# Mutations in a nanobody designed against a Pseudoalteromonas C-type lysozyme inhibitor domain-containing protein

Target sequence: MRVLVYFLLVGLIACSNNYQVSTINYKNLTKSQTFTLTSTCGDKVIAIKIEGYGNSTGSSVIHLMLNGEAYKSETLDGEFRFKWSGDWYSEKAIIRYIANSDSITNLTLSYRMECV

Starting nanobody (VHH) sequence: QVQLVESGGGLVQAGGSLRLSCAASGFTFSDYNMAWFRRAPGKEREFVAAILAYIDPTFYTDSVKGRFTISRDHAKNTVSLQMNSLRPEDTAVYYCAAKNPSLWGLEGFAYWGQGTRVTVSA

The predicted pose of the binder on its target:
Amino acid sequence: MRVLVYFLLVGLIACSNNYQVSTINYKNLTKSQTFTLTSTCGDKVIAIKIEGYGNSTGSSVIHLMLNGEAYKSETLDGEFRFKWSGDWYSEKAIIRYIANSDSITNLTLSYRMECV
Amino acid sequence: QVQLVESGGGLVQAGGSLRLSCAASGFTFSDYNMAWFRRAPGKEREFVAAILAYIDPTFYTDSVKGRFTISRDHAKNTVSLQMNSLRPEDTAVYYCAAKNPSLWGLEGFAYWGQGTRVTVSA
Repeated sequence: MRVLVYFLLVGLIACSNNYQVSTINYKNLTKSQTFTLTSTCGDKVIAIKIEGYGNSTGSSVIHLMLNGEAYKSETLDGEFRFKWSGDWYSEKAIIRYIANSDSITNLTLSYRMECV
Repeated sequence: QVQLVESGGGLVQAGGSLRLSCAASGFTFSDYNMAWFRRAPGKEREFVAAILAYIDPTFYTDSVKGRFTISRDHAKNTVSLQMNSLRPEDTAVYYCAAKNPSLWGLEGFAYWGQGTRVTVSA
């Protein structure tokens, strides 16, 4: 009896954990622009993991911004894949895509944040 | 071996300023993420500010942005928190903490100071 109740409570707590992955698709990017990744786990974010993949017809650049400056960067050329992870203490993460002239980029961003 | 010693707390009127300092020893200071947390009476410990290893990027909780500035001095192995425009809701014990960036989550904050008390009167 008590063991069944304990398992149910543990299962409910685990299901409510802040482990959601959010995925965003950007097709045919030709101009520089900014994307905002927002937390689904509230205001006590302590970590982030970002994965980006896709293809680009020319060399373009993507930045993870922090305090208005590029913190992490990748060149997007041909078929690409990159990962960024680490400590993150903000409910938002600003991504800046810098288009190269004549480049067309298809980009998928998948990310999750962890909260306390 | 590892020590984090906070100083600079005290009593200040609302609108005033304090500068907290945290002296670190017993580890390779430049390799660690440093943070300030605070605990108000009857509340859970909350994140205030962090400065990450190597190139010193900074983070702030929203309620302190524009008022608090975290910095570190690699030569003196100290991390500081300049607190301006203080409000009564900033009243708390402030803790310095160090985290190995190779570890994930809050459990990576293995080293904590004893805290320094800040009281902001109306």

The site spanned strands and adjoining loops of the target. Binder F47, A50, F59 and F109 gathered around target loop residue Y89, while binder N33, L52 and K99 met target strand residue D87. CDR2 also reached target L66, N67, Y71 and W88, and CDR3 extended to target A47, E114 and V116. Numbering is sequential along each chain and follows no antibody scheme.

All structures and binding outcomes were computed rather than measured. Each round mutated the best design so far, called the baseline.

## Round 1: F59W

F59W on the binder decreased predicted affinity relative to the baseline. This CDR2 phenylalanine had rested against target L66, W88 and Y89. The larger indole may have fitted that hydrophobic patch poorly, but the variant gave no reliable pose to inspect. F59 was kept.

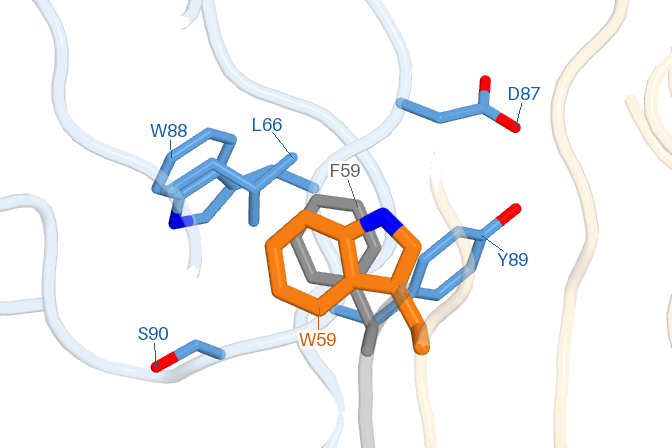
F59W near target L66, D87, W88, Y89 and S90, with the old side chain gray, the new one orange and target residues blue. Here and below, any dashes link polar atoms that lie close in one sampled model; the description keeps to bonds found in a majority of the models.

## Round 2: F59M

F59M underperformed the baseline in predicted binding and was dropped. Methionine still touched target L66, W88 and Y89, although binder L52 lost its contact with target D87. A flexible chain probably matched the aromatic neighbours less well than a flat ring did.

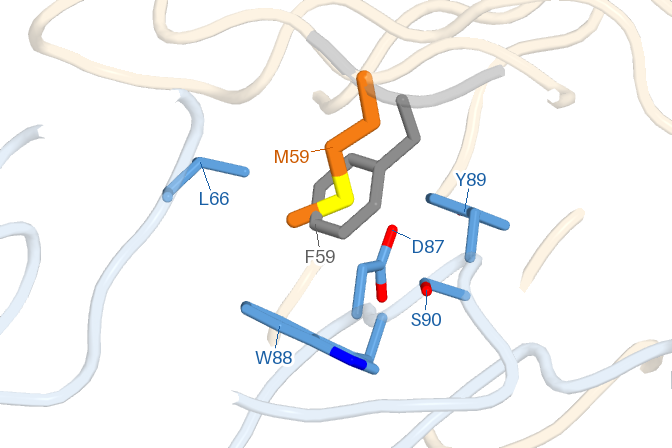
F59M with target L66, D87, W88, Y89 and S90.

## Round 3: L52V

L52V was a loss for predicted binding, so leucine stayed. In CDR2, L52 had lain against target D87. Valine is shorter and branches nearer the backbone, which may have cost it that reach, though the complex could not be modelled with confidence.

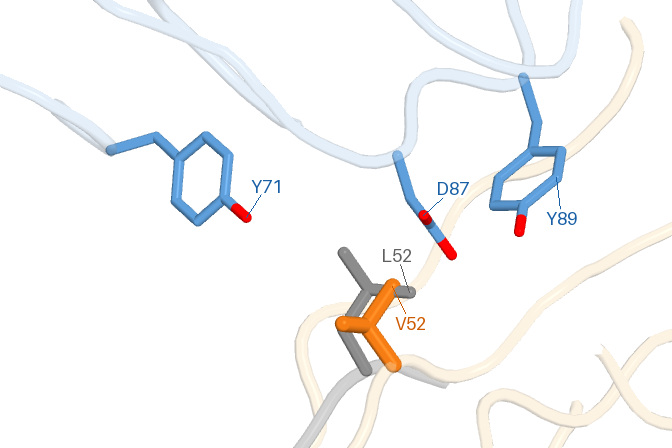
L52V with target Y71, D87 and Y89.

## Round 4: F59Y

The prediction for F59Y was much worse binding, and the baseline stood. The mutation added only a hydroxyl to the ring that had met target L66, W88 and Y89. No dependable pose emerged, but crowding or burial of an unpaired polar group could account for the penalty.

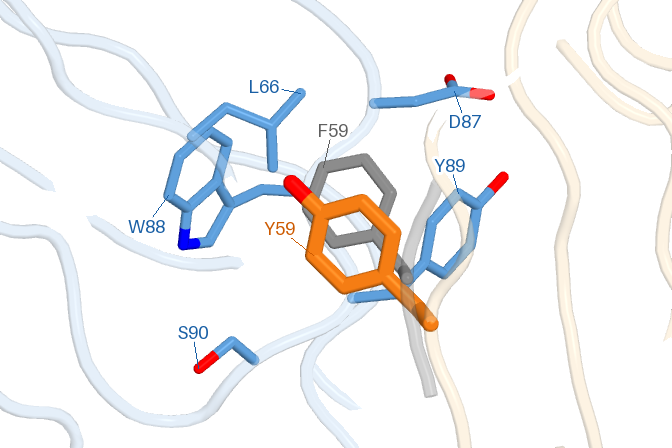
F59Y with target L66, D87, W88, Y89 and S90.

## Round 5: Y54E

Y54E was favorable for predicted binding and entered the baseline. Neither tyrosine nor glutamate held a steady target contact at this CDR2 position, so the contacts in this round did not explain the gain. Replacing an aromatic ring with a charged group may have improved solvation or longer-range electrostatics.

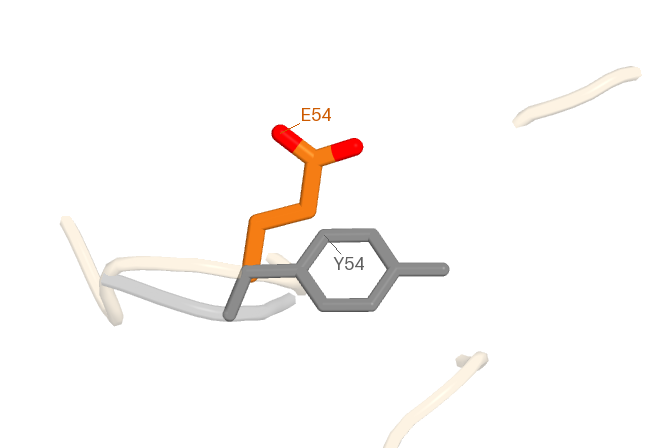
Y54E, with no target residue close enough to be drawn.

## Round 6: W104M

W104M lowered predicted affinity relative to the new baseline and was not retained. In CDR3, the tryptophan had covered target strand residues A47, I48, K49 and E114, whereas methionine only grazed E114. The narrower side chain apparently could not replace the broad face of the indole.

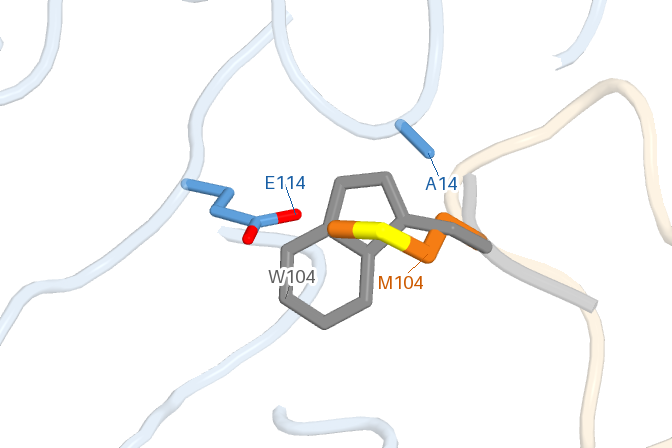
W104M with target A14 and E114, the old binder laid onto the new pose.

## Round 7: L52S

L52S fell far short of the baseline in predicted binding and was discarded. Serine removed most of the nonpolar bulk that had touched target D87, and the variant could not be placed reliably. As with valine, a shorter side chain may have left this part of the interface underfilled.

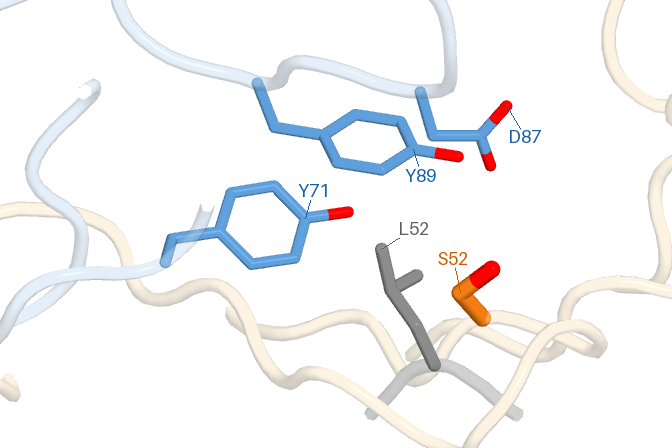
L52S with target Y71, D87 and Y89.

## Round 8: A50M

A50M was a heavy loss for modelled binding, and alanine was retained. Its methyl group in CDR2 had sat against target Y89, a ring also contacted by binder F47, F59 and F109. The variant lacked a trustworthy pose, but there was plausibly too little room for methionine.

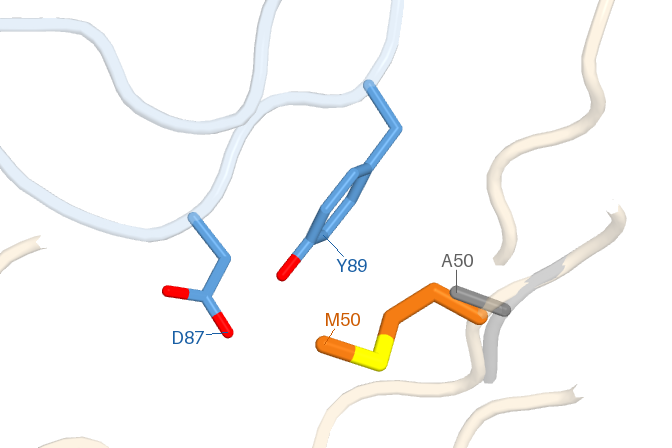
A50M with target D87 and Y89.

## Round 9: L52F

For L52F, the computed result was much weaker binding, leaving the baseline unchanged. Leucine had contacted target D87, while the placement of the phenylalanine variant was uncertain. Since smaller and larger replacements had both fared worse, the position appeared to depend on leucine's shape as well as its hydrophobicity.

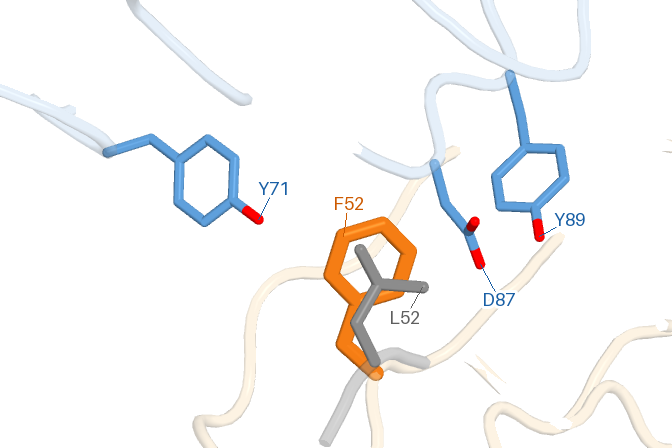
L52F with target Y71, D87 and Y89.

## Round 10: T58W

T58W had a favorable predicted effect and joined Y54E in the baseline. This CDR2 position kept its backbone hydrogen bond to target N67, and tryptophan added packing against the same loop residue. The gain probably came from covering more surface while preserving the existing polar contact.

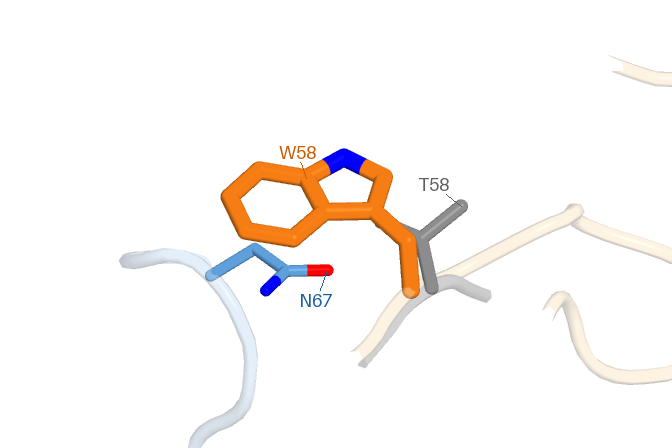
T58W with target N67.

## Round 11: F59W

F59W, now combined with E54 and W58, sharply decreased predicted affinity relative to the baseline and was again dropped. Phenylalanine had contacted target L66, W88, Y89 and S90. Tryptophan kept L66, W88 and Y89 but exchanged S90 for D87. That shift suggested a less comfortable fit for the larger ring, although the contacts alone did not explain so large a loss.

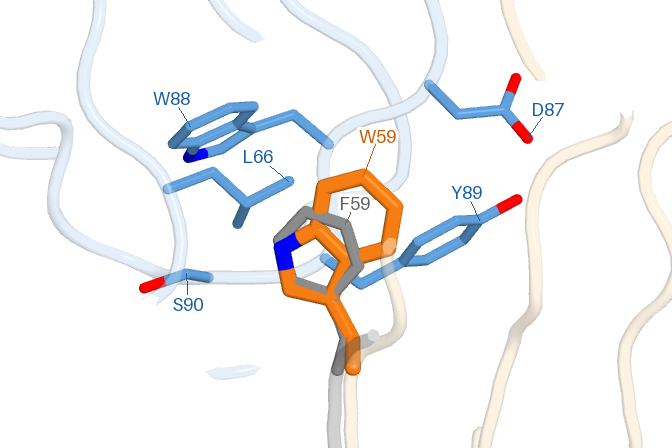
F59W with target L66, D87, W88, Y89 and S90.

## Round 12: A50D

A50D greatly underperformed the baseline in the predictions and was set aside. It replaced the methyl group against target Y89 with a larger, charged side chain, and no credible pose resulted. Burying a carboxylate near target D87 would probably add desolvation and repulsion to any crowding.

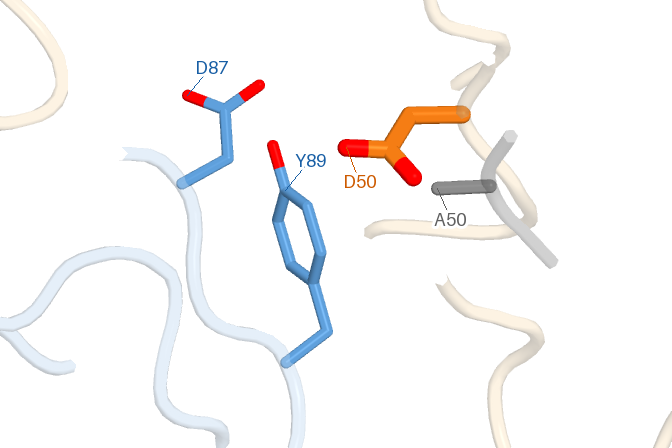
A50D with target D87 and Y89.

## Round 13: W104G

W104G was a setback for predicted binding, so tryptophan remained. The indole had lain across target A47, I48, K49 and E114, with a hydrogen bond to E114, whereas glycine held no stable contact. Together with W104M, this suggested that these strands were best covered by a large, flat side chain.

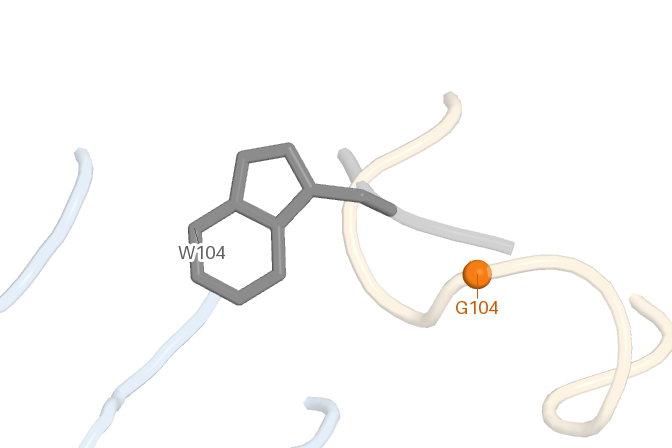
W104G, the old binder laid onto the new pose, with no target residue close enough to be drawn.

## Round 14: A50F

A50F was predicted to bind much less well and was not carried forward. Alanine had fitted against target Y89, but the phenylalanine variant yielded no convincing complex. Flexible, acidic and aromatic replacements had now all incurred large penalties, pointing to size as their shared problem.

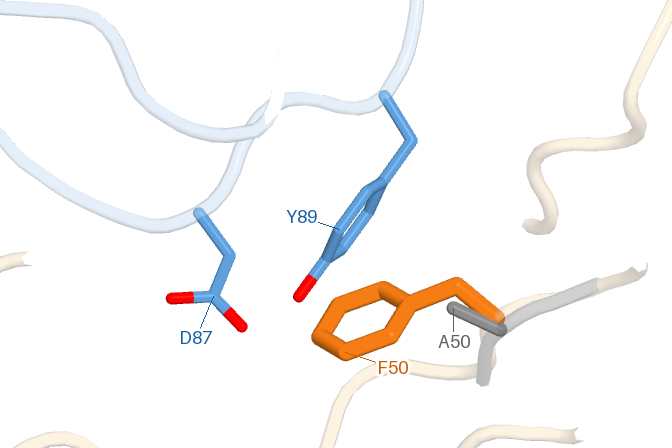
A50F with target D87 and Y89, the variant laid onto the earlier design's pose.

## Round 15: I55V

I55V was unfavorable for computed binding, and the baseline was kept. In CDR2, isoleucine had leaned on target strand residue Y71. Valine, one carbon smaller, made no persistent target contact. It may have given up that packing while still restricting the backbone as a β-branched residue.

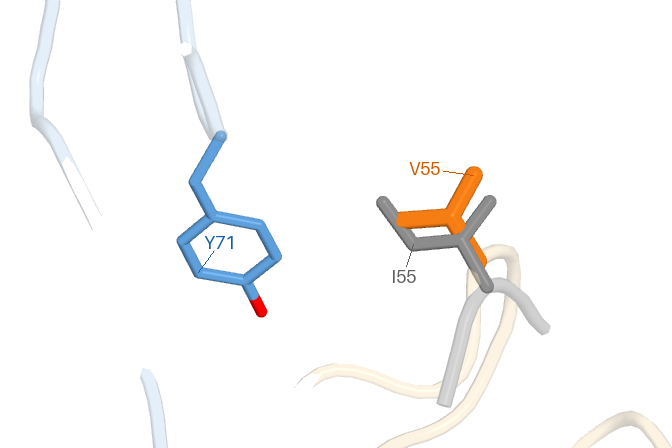
I55V with target Y71.

## Round 16: I55G

I55G increased predicted affinity relative to the baseline and was adopted. Glycine also gave up the contact with target Y71, and binder L52 no longer touched target D87, so the contact changes did not explain the gain. Unlike isoleucine or valine, glycine allows a wide range of backbone angles and may have let CDR2 settle differently.

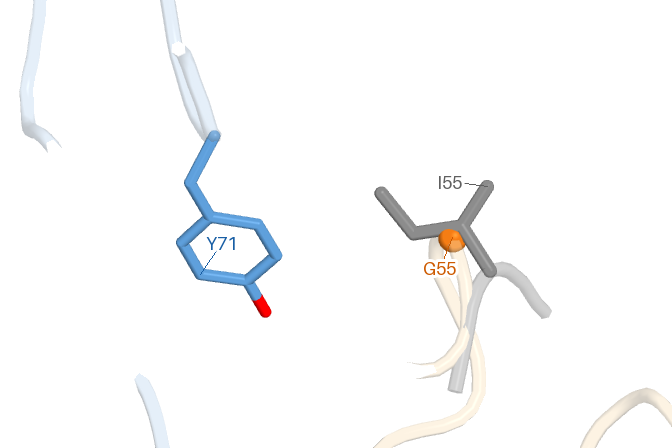
I55G with target Y71.

## The design carrying Y54E, I55G and T58W

Best overall sequence: QVQLVESGGGLVQAGGSLRLSCAASGFTFSDYNMAWFRRAPGKEREFVAAILAEGDPWFYTDSVKGRFTISRDHAKNTVSLQMNSLRPEDTAVYYCAAKNPSLWGLEGFAYWGQGTRVTVSA

This design ranked far above the start in predicted binding, and its interface was modelled with confidence. Binder L52 now rested on target Y71, and binder E54 formed a salt bridge with target K72 that had not appeared in round 5. Both observations were consistent with a rearranged CDR2. Binder framework residue D62 lay near target E91, a possible source of repulsion that no round tested.

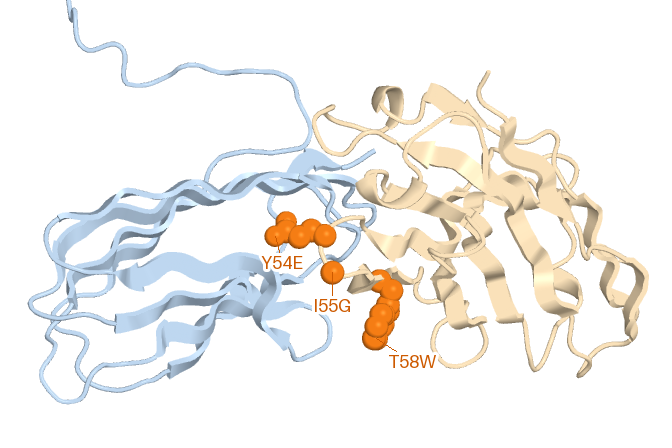
The whole final complex, with the target pale blue, the binder pale orange and the side chains that differ from the start as orange spheres.

## What this target wants from a binder

The predictions favored a closely fitted hydrophobic cluster around target Y89, with a small alanine at binder position 50 and phenylalanine at 59, the latter also meeting target L66, W88 and S90. They favored tryptophan at binder position 104 to cover target A47 to K49 and hydrogen-bond to E114. Elsewhere in CDR2, they preferred leucine at 52, glutamate at 54 within reach of target K72, flexible glycine at 55, and tryptophan at 58 against target N67.

Other modelled contacts were never varied, so their side-chain preferences remained untested. Binder N33 and K99 gave target D87 a hydrogen bond and a salt bridge, and binder F47 and F109 flanked target Y89. Binder P57 met target L66 and Y71, and binder L106 met target I46 and V116.

On the binder, the predictions argued against bulk or negative charge at 50, valine, serine or phenylalanine at 52, valine at 55, tryptophan, tyrosine or methionine at 59, and smaller side chains at 104.